# Mutational analysis of a nanobody designed against a DUF4189 protein

The target is a DUF4189 domain-containing protein from Roseobacteraceae.

Target sequence: MKTRILALAMIMGLTGQVASAGQCGFAYCWGAVAIGQGGVWGWAHSHYSEQSAINALQNECGGNCDNLHTFYNSCGAIAEGSSGNWGFGEGATRAHAEYTAKAYCATYGGGCEIRAWACSP

Starting nanobody, numbered sequentially along the chain: DVQLVESGGGLVQPGGSLRLSCAASGFTFSRYNMGWFRQAPGKEREFIGAIGRGGASTFYAVSVKGRFTISRDNSKNTLYLQMNSLRPEDTAVYYCAAASESAQDYEDDYDYWGQGTLVTVSS

The two are predicted to dock like this:
Amino acid sequence: MKTRILALAMIMGLTGQVASAGQCGFAYCWGAVAIGQGGVWGWAHSHYSEQSAINALQNECGGNCDNLHTFYNSCGAIAEGSSGNWGFGEGATRAHAEYTAKAYCATYGGGCEIRAWACSP
Amino acid sequence: DVQLVESGGGLVQPGGSLRLSCAASGFTFSRYNMGWFRQAPGKEREFIGAIGRGGASTFYAVSVKGRFTISRDNSKNTLYLQMNSLRPEDTAVYYCAAASESAQDYEDDYDYWGQGTLVTVSS
Repeated sequence: MKTRILALAMIMGLTGQVASAGQCGFAYCWGAVAIGQGGVWGWAHSHYSEQSAINALQNECGGNCDNLHTFYNSCGAIAEGSSGNWGFGEGATRAHAEYTAKAYCATYGGGCEIRAWACSP
Repeated sequence: DVQLVESGGGLVQPGGSLRLSCAASGFTFSRYNMGWFRQAPGKEREFIGAIGRGGASTFYAVSVKGRFTISRDNSKNTLYLQMNSLRPEDTAVYYCAAASESAQDYEDDYDYWGQGTLVTVSS
């Protein structure tokens, strides 16, 4: 029974995963963007795990970010409109992520502006 | 009135260290993204680094990553830049900047700017 758990570790050709560290030193460089109540917003990048990026982002928001999105090895952006409408975009560049975020936000209302963005290449 | 006042600039030898401060007033400091920029004589203003509202998220220009550290103390309304392993090419006027929305390396995202403090790295 214990040896079957160790067999899972042998599948860990993870030692042969991506050859180079990204700009953050890991194969997956996690970022996050968020908005929340009271006009709060936050960003995070270059985290070794999704949870680490989420934790940093909640620290930025004082725990009040209820609309949070993660991404890795890319850029992310979140737009917010005048009626509480919003959109999230992910892309290879800031410009692409922001364009996508605004495009989604605009399908739900007007006044869309970027609130937060980050790149975690 | 919003004010950002940099201090701590001066003359330092190559390989040395210097700590800059930026005192903020006239706005709710803890609600603003902060950044550091610099401008060497005859050059365009250059992004150095940015720090999120809570102080947990940072972003650095490649030219200073690993040598410079941005921090903030929201209870003192103060932004800091610790500069280590200084090089002659770090000679510039250093500016702090504040943004009411998310901002990193794009200077047009910053709403308020300080007057600058001169750092000279020379033998």

All structures and outcomes described here are computational predictions, untested by experiment.

## 1. E101→R

E101→R yields a binder that is predicted to grip the target more firmly than the starting design. The original CDR3 glutamate forms a salt bridge with target R115, whereas arginine only grazes target W41, I114 and R115. Giving up a salt bridge for a pair of like charges would ordinarily be costly, so these contacts do not explain the gain. The variant becomes the parent sequence.

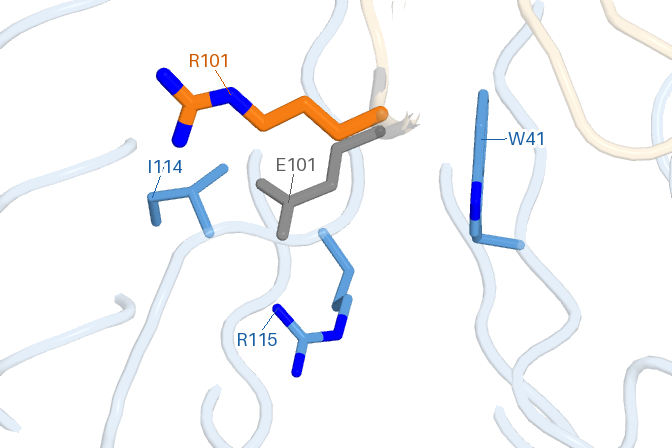
E101→R beside target W41, I114 and R115, with the old side chain gray, the new one orange and target residues blue. Throughout, dashed lines are the polar contacts of just the one model drawn; the text counts only contacts that most of the models share.

## 2. R31→D

Here R31→D keeps predicted binding about steady. In CDR1, arginine makes only marginal contact with target G38 and W41, and aspartate merely brushes W41. The charge reversal is probably tolerated because neither side chain is closely engaged. The parent sequence is retained.

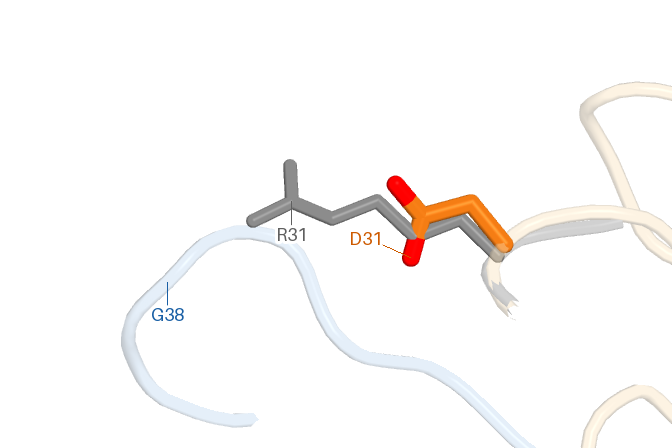
R31→D near target G38.

## 3. G52→K and Q104→V

If G52→K and Q104→V are applied, binding is expected to fall sharply. In the parent, G52 of CDR2 lightly touches target W43 and E60, while Q104 of CDR3 lies against target W43 and W117 and hydrogen-bonds to the W117 backbone. The variant cannot be placed reliably on the target. Lysine may crowd the space left by glycine, and valine lacks glutamine's reach and polar group, but the effects cannot be separated. Neither mutation is kept.

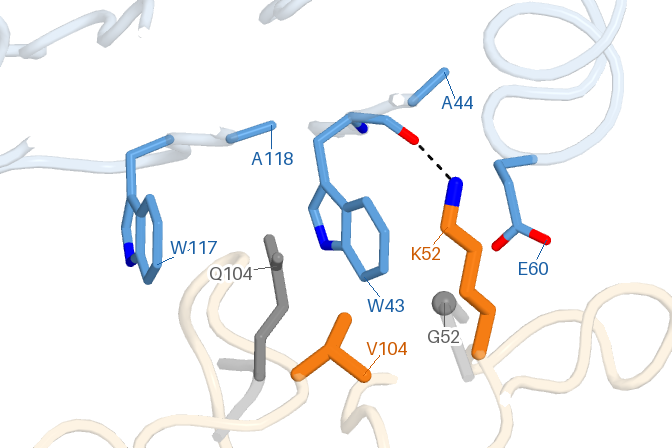
G52→K and Q104→V with target W43, A44, E60, W117 and A118.

## 4. N33→D and A103→S

With N33→D and A103→S, the modelled complex remains about as stable as before. Aspartate in CDR1 preserves asparagine's hydrogen bond to target W43, though not its packing against target W41 and W43. In CDR3, serine skims target W43 and W117 just as alanine does. The surviving hydrogen bond and the peripheral placement of residue 103 may account for this tolerance. The parent sequence is unchanged.

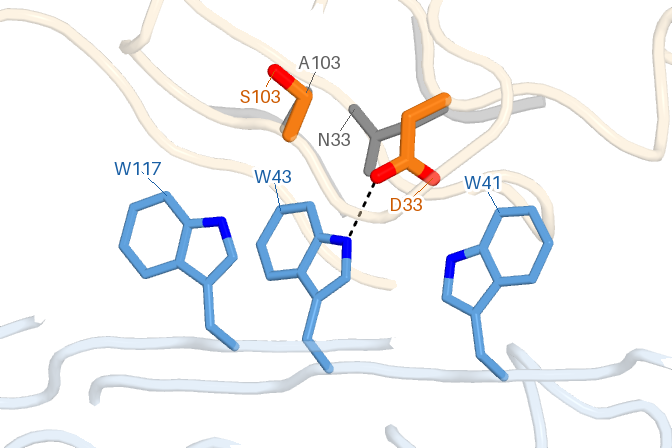
N33→D and A103→S with target W41, W43 and W117.

## 5. R31→N and S57→E

The pairing of R31→N and S57→E counts as a gain in predicted binding. N31, like arginine, has little contact with target W41. In CDR2, E57 gives up serine's hydrogen bond to the target W43 backbone but still rests against target W43 and E60. It also packs against target A44 and hydrogen-bonds to H47 and the H45 backbone, while binder R53 gains a bond to the target W41 backbone. Glutamate's longer reach may help, although neither mutation is tested alone. Both enter the parent sequence.

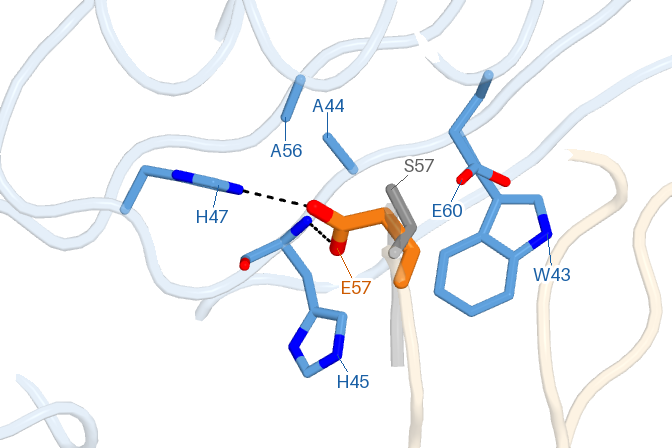
S57→E with target W43, A44, H45, H47 and E60.

## 6. R53→W and E57→S

R53→W with E57→S yields a binder predicted to hold the target far less firmly than the parent. Tryptophan reproduces the CDR2 arginine's contacts with target V40, W41 and E60. S57 regains its bond to the target W43 backbone but lacks glutamate's contacts with target A44, H45 and H47. Binder T58 also loses its backbone bond to target H45, although binder A56 and F59 gain packing against target N59 and W43, respectively. The lost polar contacts or the removal of arginine's charge near target E60 could be responsible. The variant is discarded.

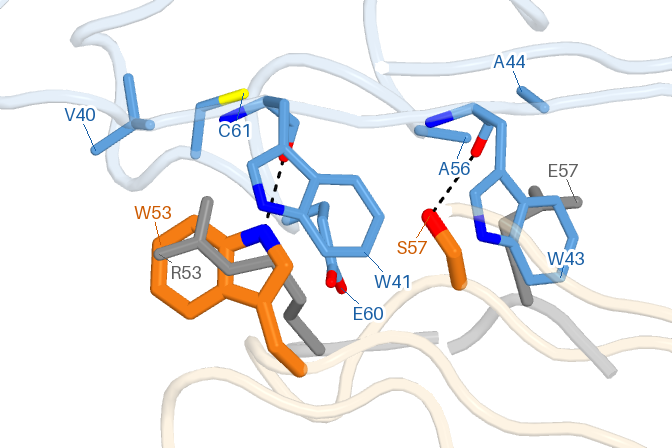
R53→W and E57→S with target V40, W41, W43, A44 and E60.

## 7. E57→S and Q104→F

Here E57→S and Q104→F together raise predicted binding. S57 again exchanges the bonds to target H45 and H47 for one to the W43 backbone. F104 keeps glutamine's packing against target W43 and W117 and extends it to A118, and an aromatic ring plausibly suits this nonpolar patch.

Elsewhere, binder N31 gains a backbone bond to target W41, and binder A56 settles against target E60. Binder R53 switches a hydrogen bond from the backbone of target W41 to that of E60, and binder S102 loses its backbone pairing with target R115. Because E57→S also occurs in variant 6, the contrast suggests that phenylalanine helps here and that R53→W harms there, without isolating either. This variant becomes the parent sequence.

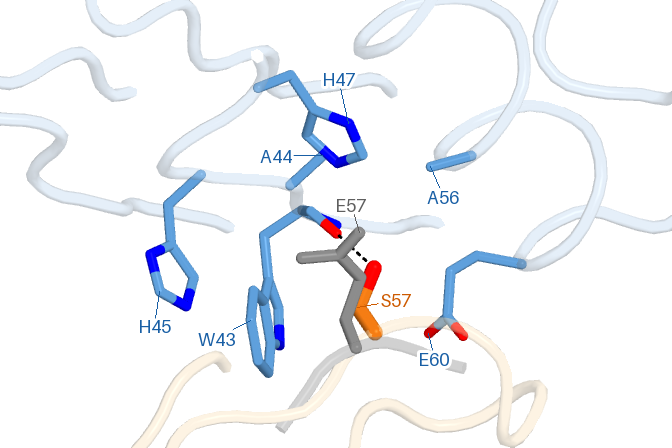
E57→S with target W43, A44, H45, H47 and E60.

## 8. S100→A and R101→S

If S100→A and R101→S are introduced, computed binding drops steeply. In the parent's CDR3, S100 hydrogen-bonds through its backbone to target R115, and R101 lies along the same residue. No dependable binding arrangement emerges for the variant. Serine may be too short to replace arginine's packing, while alanine could in principle keep the backbone bond but might alter the loop's shape. Neither is carried forward.

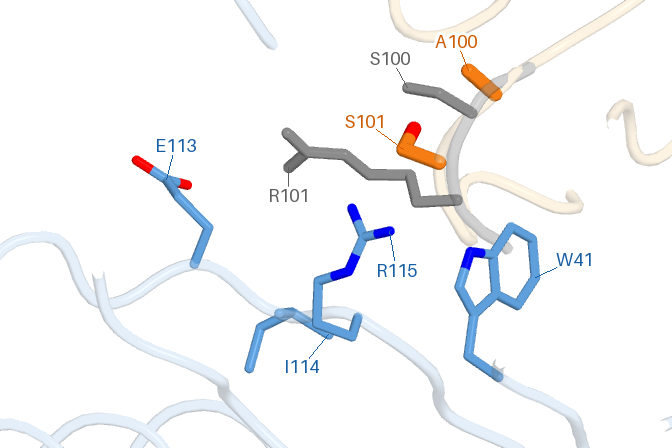
S100→A and R101→S with target W41, E113, I114 and R115.

## 9. S102→V and F104→I

Owing to S102→V and F104→I, the complex is predicted to weaken greatly. The parent's S102 fits against target A116 and W117 and hydrogen-bonds to W117 through both backbone and side chain, while F104 covers target W43, W117 and A118. The variant's position on the target is uncertain. Its β-branched side chains remove both a hydroxyl and a flat ring, and either change could spoil the fit. The parent sequence stands.

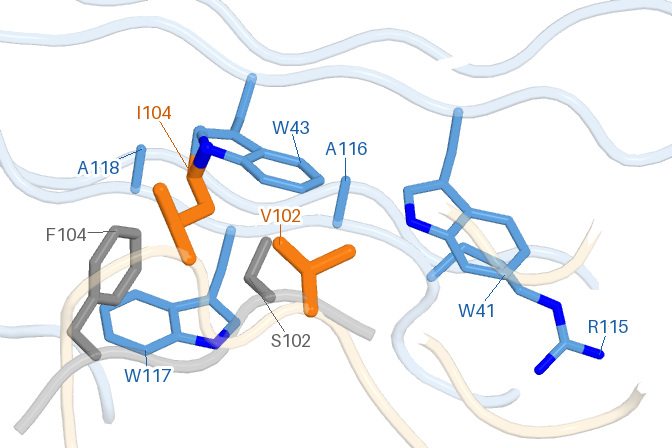
S102→V and F104→I with target W43, A116, W117 and A118.

## 10. G55→D

G55→D amounts to a large loss in predicted binding. G55 belongs to a stretch of CDR2 whose backbone hydrogen-bonds to target E60, and the variant has no well-defined bound structure. Aspartate would bring a negative charge close to that glutamate and may also disfavor a turn that glycine readily adopts. Glycine is retained.

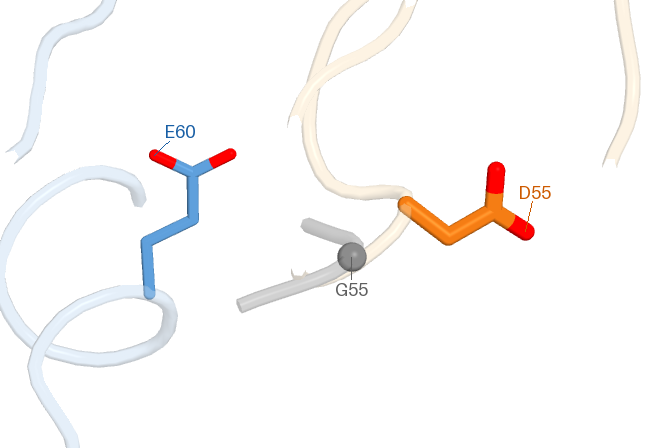
G55→D near target E60.

## 11. N31→I and F104→W

N31→I with F104→W yields a binder expected to grip much less firmly than the parent. Isoleucine loses the backbone hydrogen bond that N31 makes to target W41 and only grazes that residue. Tryptophan keeps phenylalanine's contacts with target W43, W117 and A118 and adds H45 and C119, so broader contact does not guarantee a better design. The lost bond or the bulkier ring may be at fault, and both mutations are dropped.

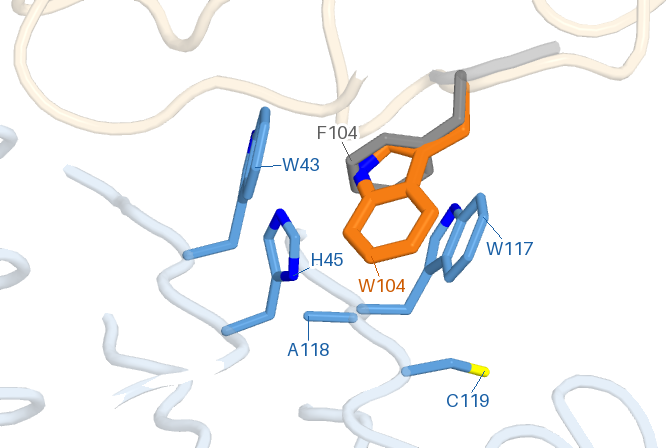
F104→W with target W43, H45, W117, A118 and C119.

## 12. N31→S

Here N31→S lowers predicted binding. The backbone bond to target W41 gives way to a glancing contact, and binder R53 loses its bond to the target E60 backbone. Since isoleucine also forfeits the W41 bond, asparagine may help to position CDR1. That role seems to depend on the surrounding sequence, because N31 lacks the bond in variant 5. The parent keeps asparagine.

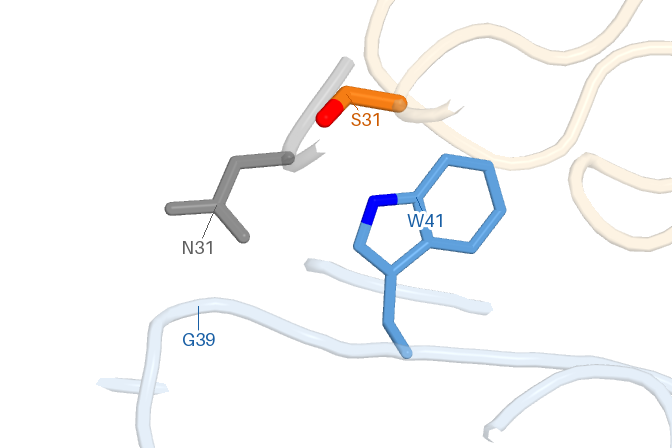
N31→S near target G39 and W41.

## 13. R53→W and G54→S

If R53→W and G54→S are applied, modelled binding goes down severely. In the parent, R53 rests against target V40 and W41, and both R53 and G54 hydrogen-bond to target E60. No reliable complex is obtained for the variant. Tryptophan removes a positive charge near E60 and serine may strain the CDR2 turn, so either could contribute. The variant is set aside.

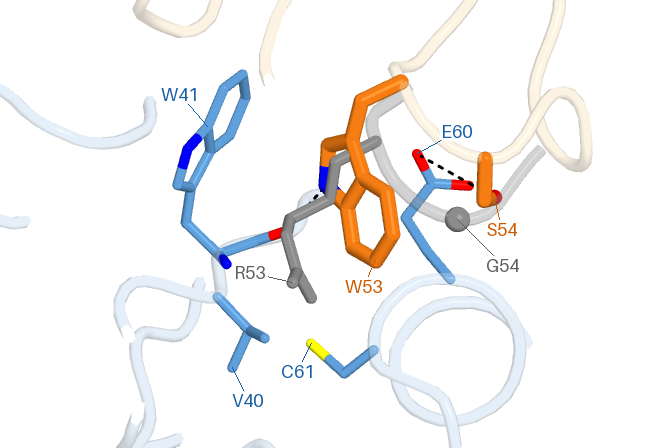
R53→W and G54→S with target V40, W41, E60 and C61.

## 14. S102→G

Owing to S102→G, the predicted complex becomes far weaker. Glycine keeps a backbone bond to target W117 and gains backbone pairing with target R115. However, it loses serine's packing against target A116 and W117 and the hydroxyl's bond to the W117 backbone. The bonds from binder N31 to target W41 and from binder R53 to the target E60 backbone also disappear. This single mutation suggests that the serine side chain helps to seat the whole interface, and S102 stays.

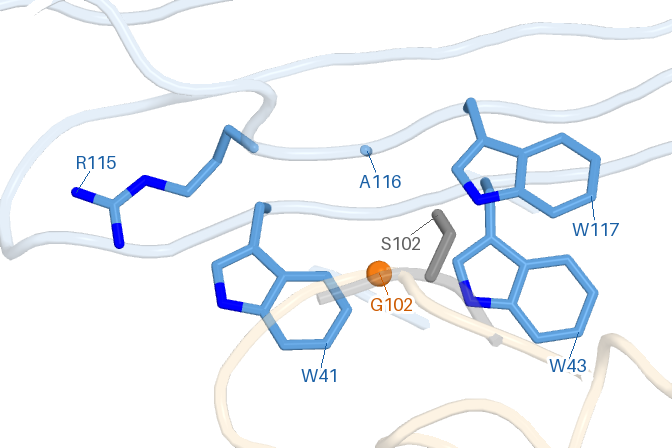
S102→G with target W41, W43, R115, A116 and W117.

## 15. R53→F and S102→I

The combination of R53→F and S102→I ranks as a major setback for predicted binding. The parent uses R53 against target V40, W41 and E60, and S102 against target A116 and W117, whereas the variant finds no convincing placement. Neither new side chain can form hydrogen bonds, and isoleucine may be too large for serine's site, although their separate costs are unknown. Neither mutation is adopted.

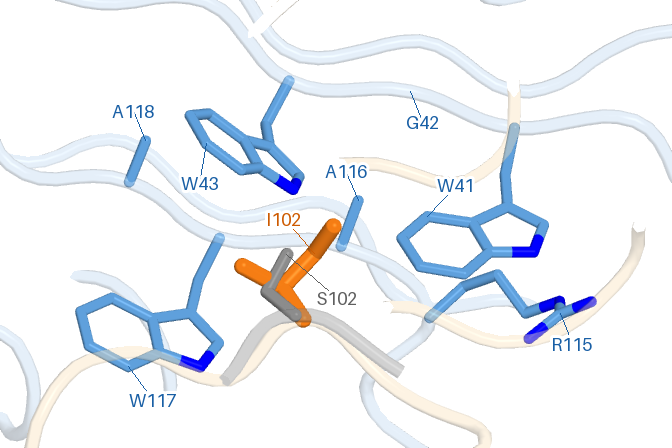
S102→I, with the variant superimposed on the parent's pose, beside target W41, W43, A116 and W117.

## The resulting design and the target's preferences

The best design is variant 7, which carries R31→N, E101→R and Q104→F. It is predicted to bind far better than the starting nanobody, and its interface is modelled with moderate confidence.

Final sequence: DVQLVESGGGLVQPGGSLRLSCAASGFTFSNYNMGWFRQAPGKEREFIGAIGRGGASTFYAVSVKGRFTISRDNSKNTLYLQMNSLRPEDTAVYYCAAASRSAFDYEDDYDYWGQGTLVTVSS

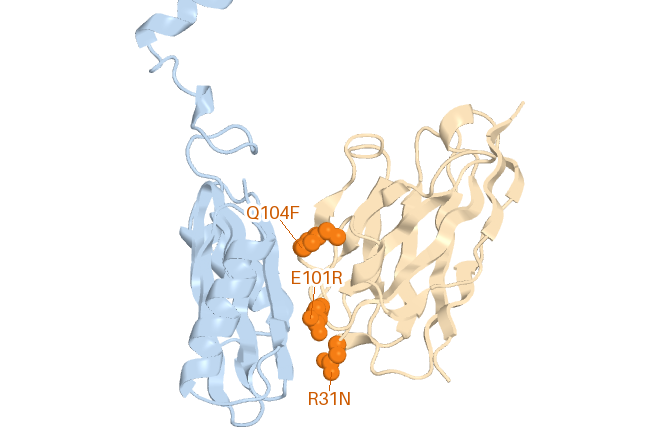
The whole final complex, with the target pale blue, the binder pale orange and side chains that differ from the start as orange spheres.

The predictions favor a binder whose CDR2 backbone, from R53 to S57, hydrogen-bonds to target E60. This stretch fares best with arginine at 53 and glycines at 52, 54 and 55, though only G55 is tested alone. Position 57 accommodates serine or glutamate, and the neighboring T58 and F59 engage target H45.

In CDR3, the predictions favor a small hydroxyl side chain at 102 against target A116 and W117. Arginine is preferred to glutamate at 101, and phenylalanine appears well suited to position 104, against target W43, W117 and A118. The unmutated D109 adds a salt bridge to target R94. In CDR1, asparagine is preferred at 31 in the final context, and both residues tried at 33 hydrogen-bond to target W43.

The changes most clearly disfavored are aspartate at binder position 55 and glycine at 102, with a smaller predicted penalty for serine at 31. Paired mutations also caution against aromatic residues at 53, replacement of the other CDR2 glycines, shorter side chains at 100 and 101, branched aliphatic residues at 31, 102 or 104, and a ring larger than phenylalanine's at 104.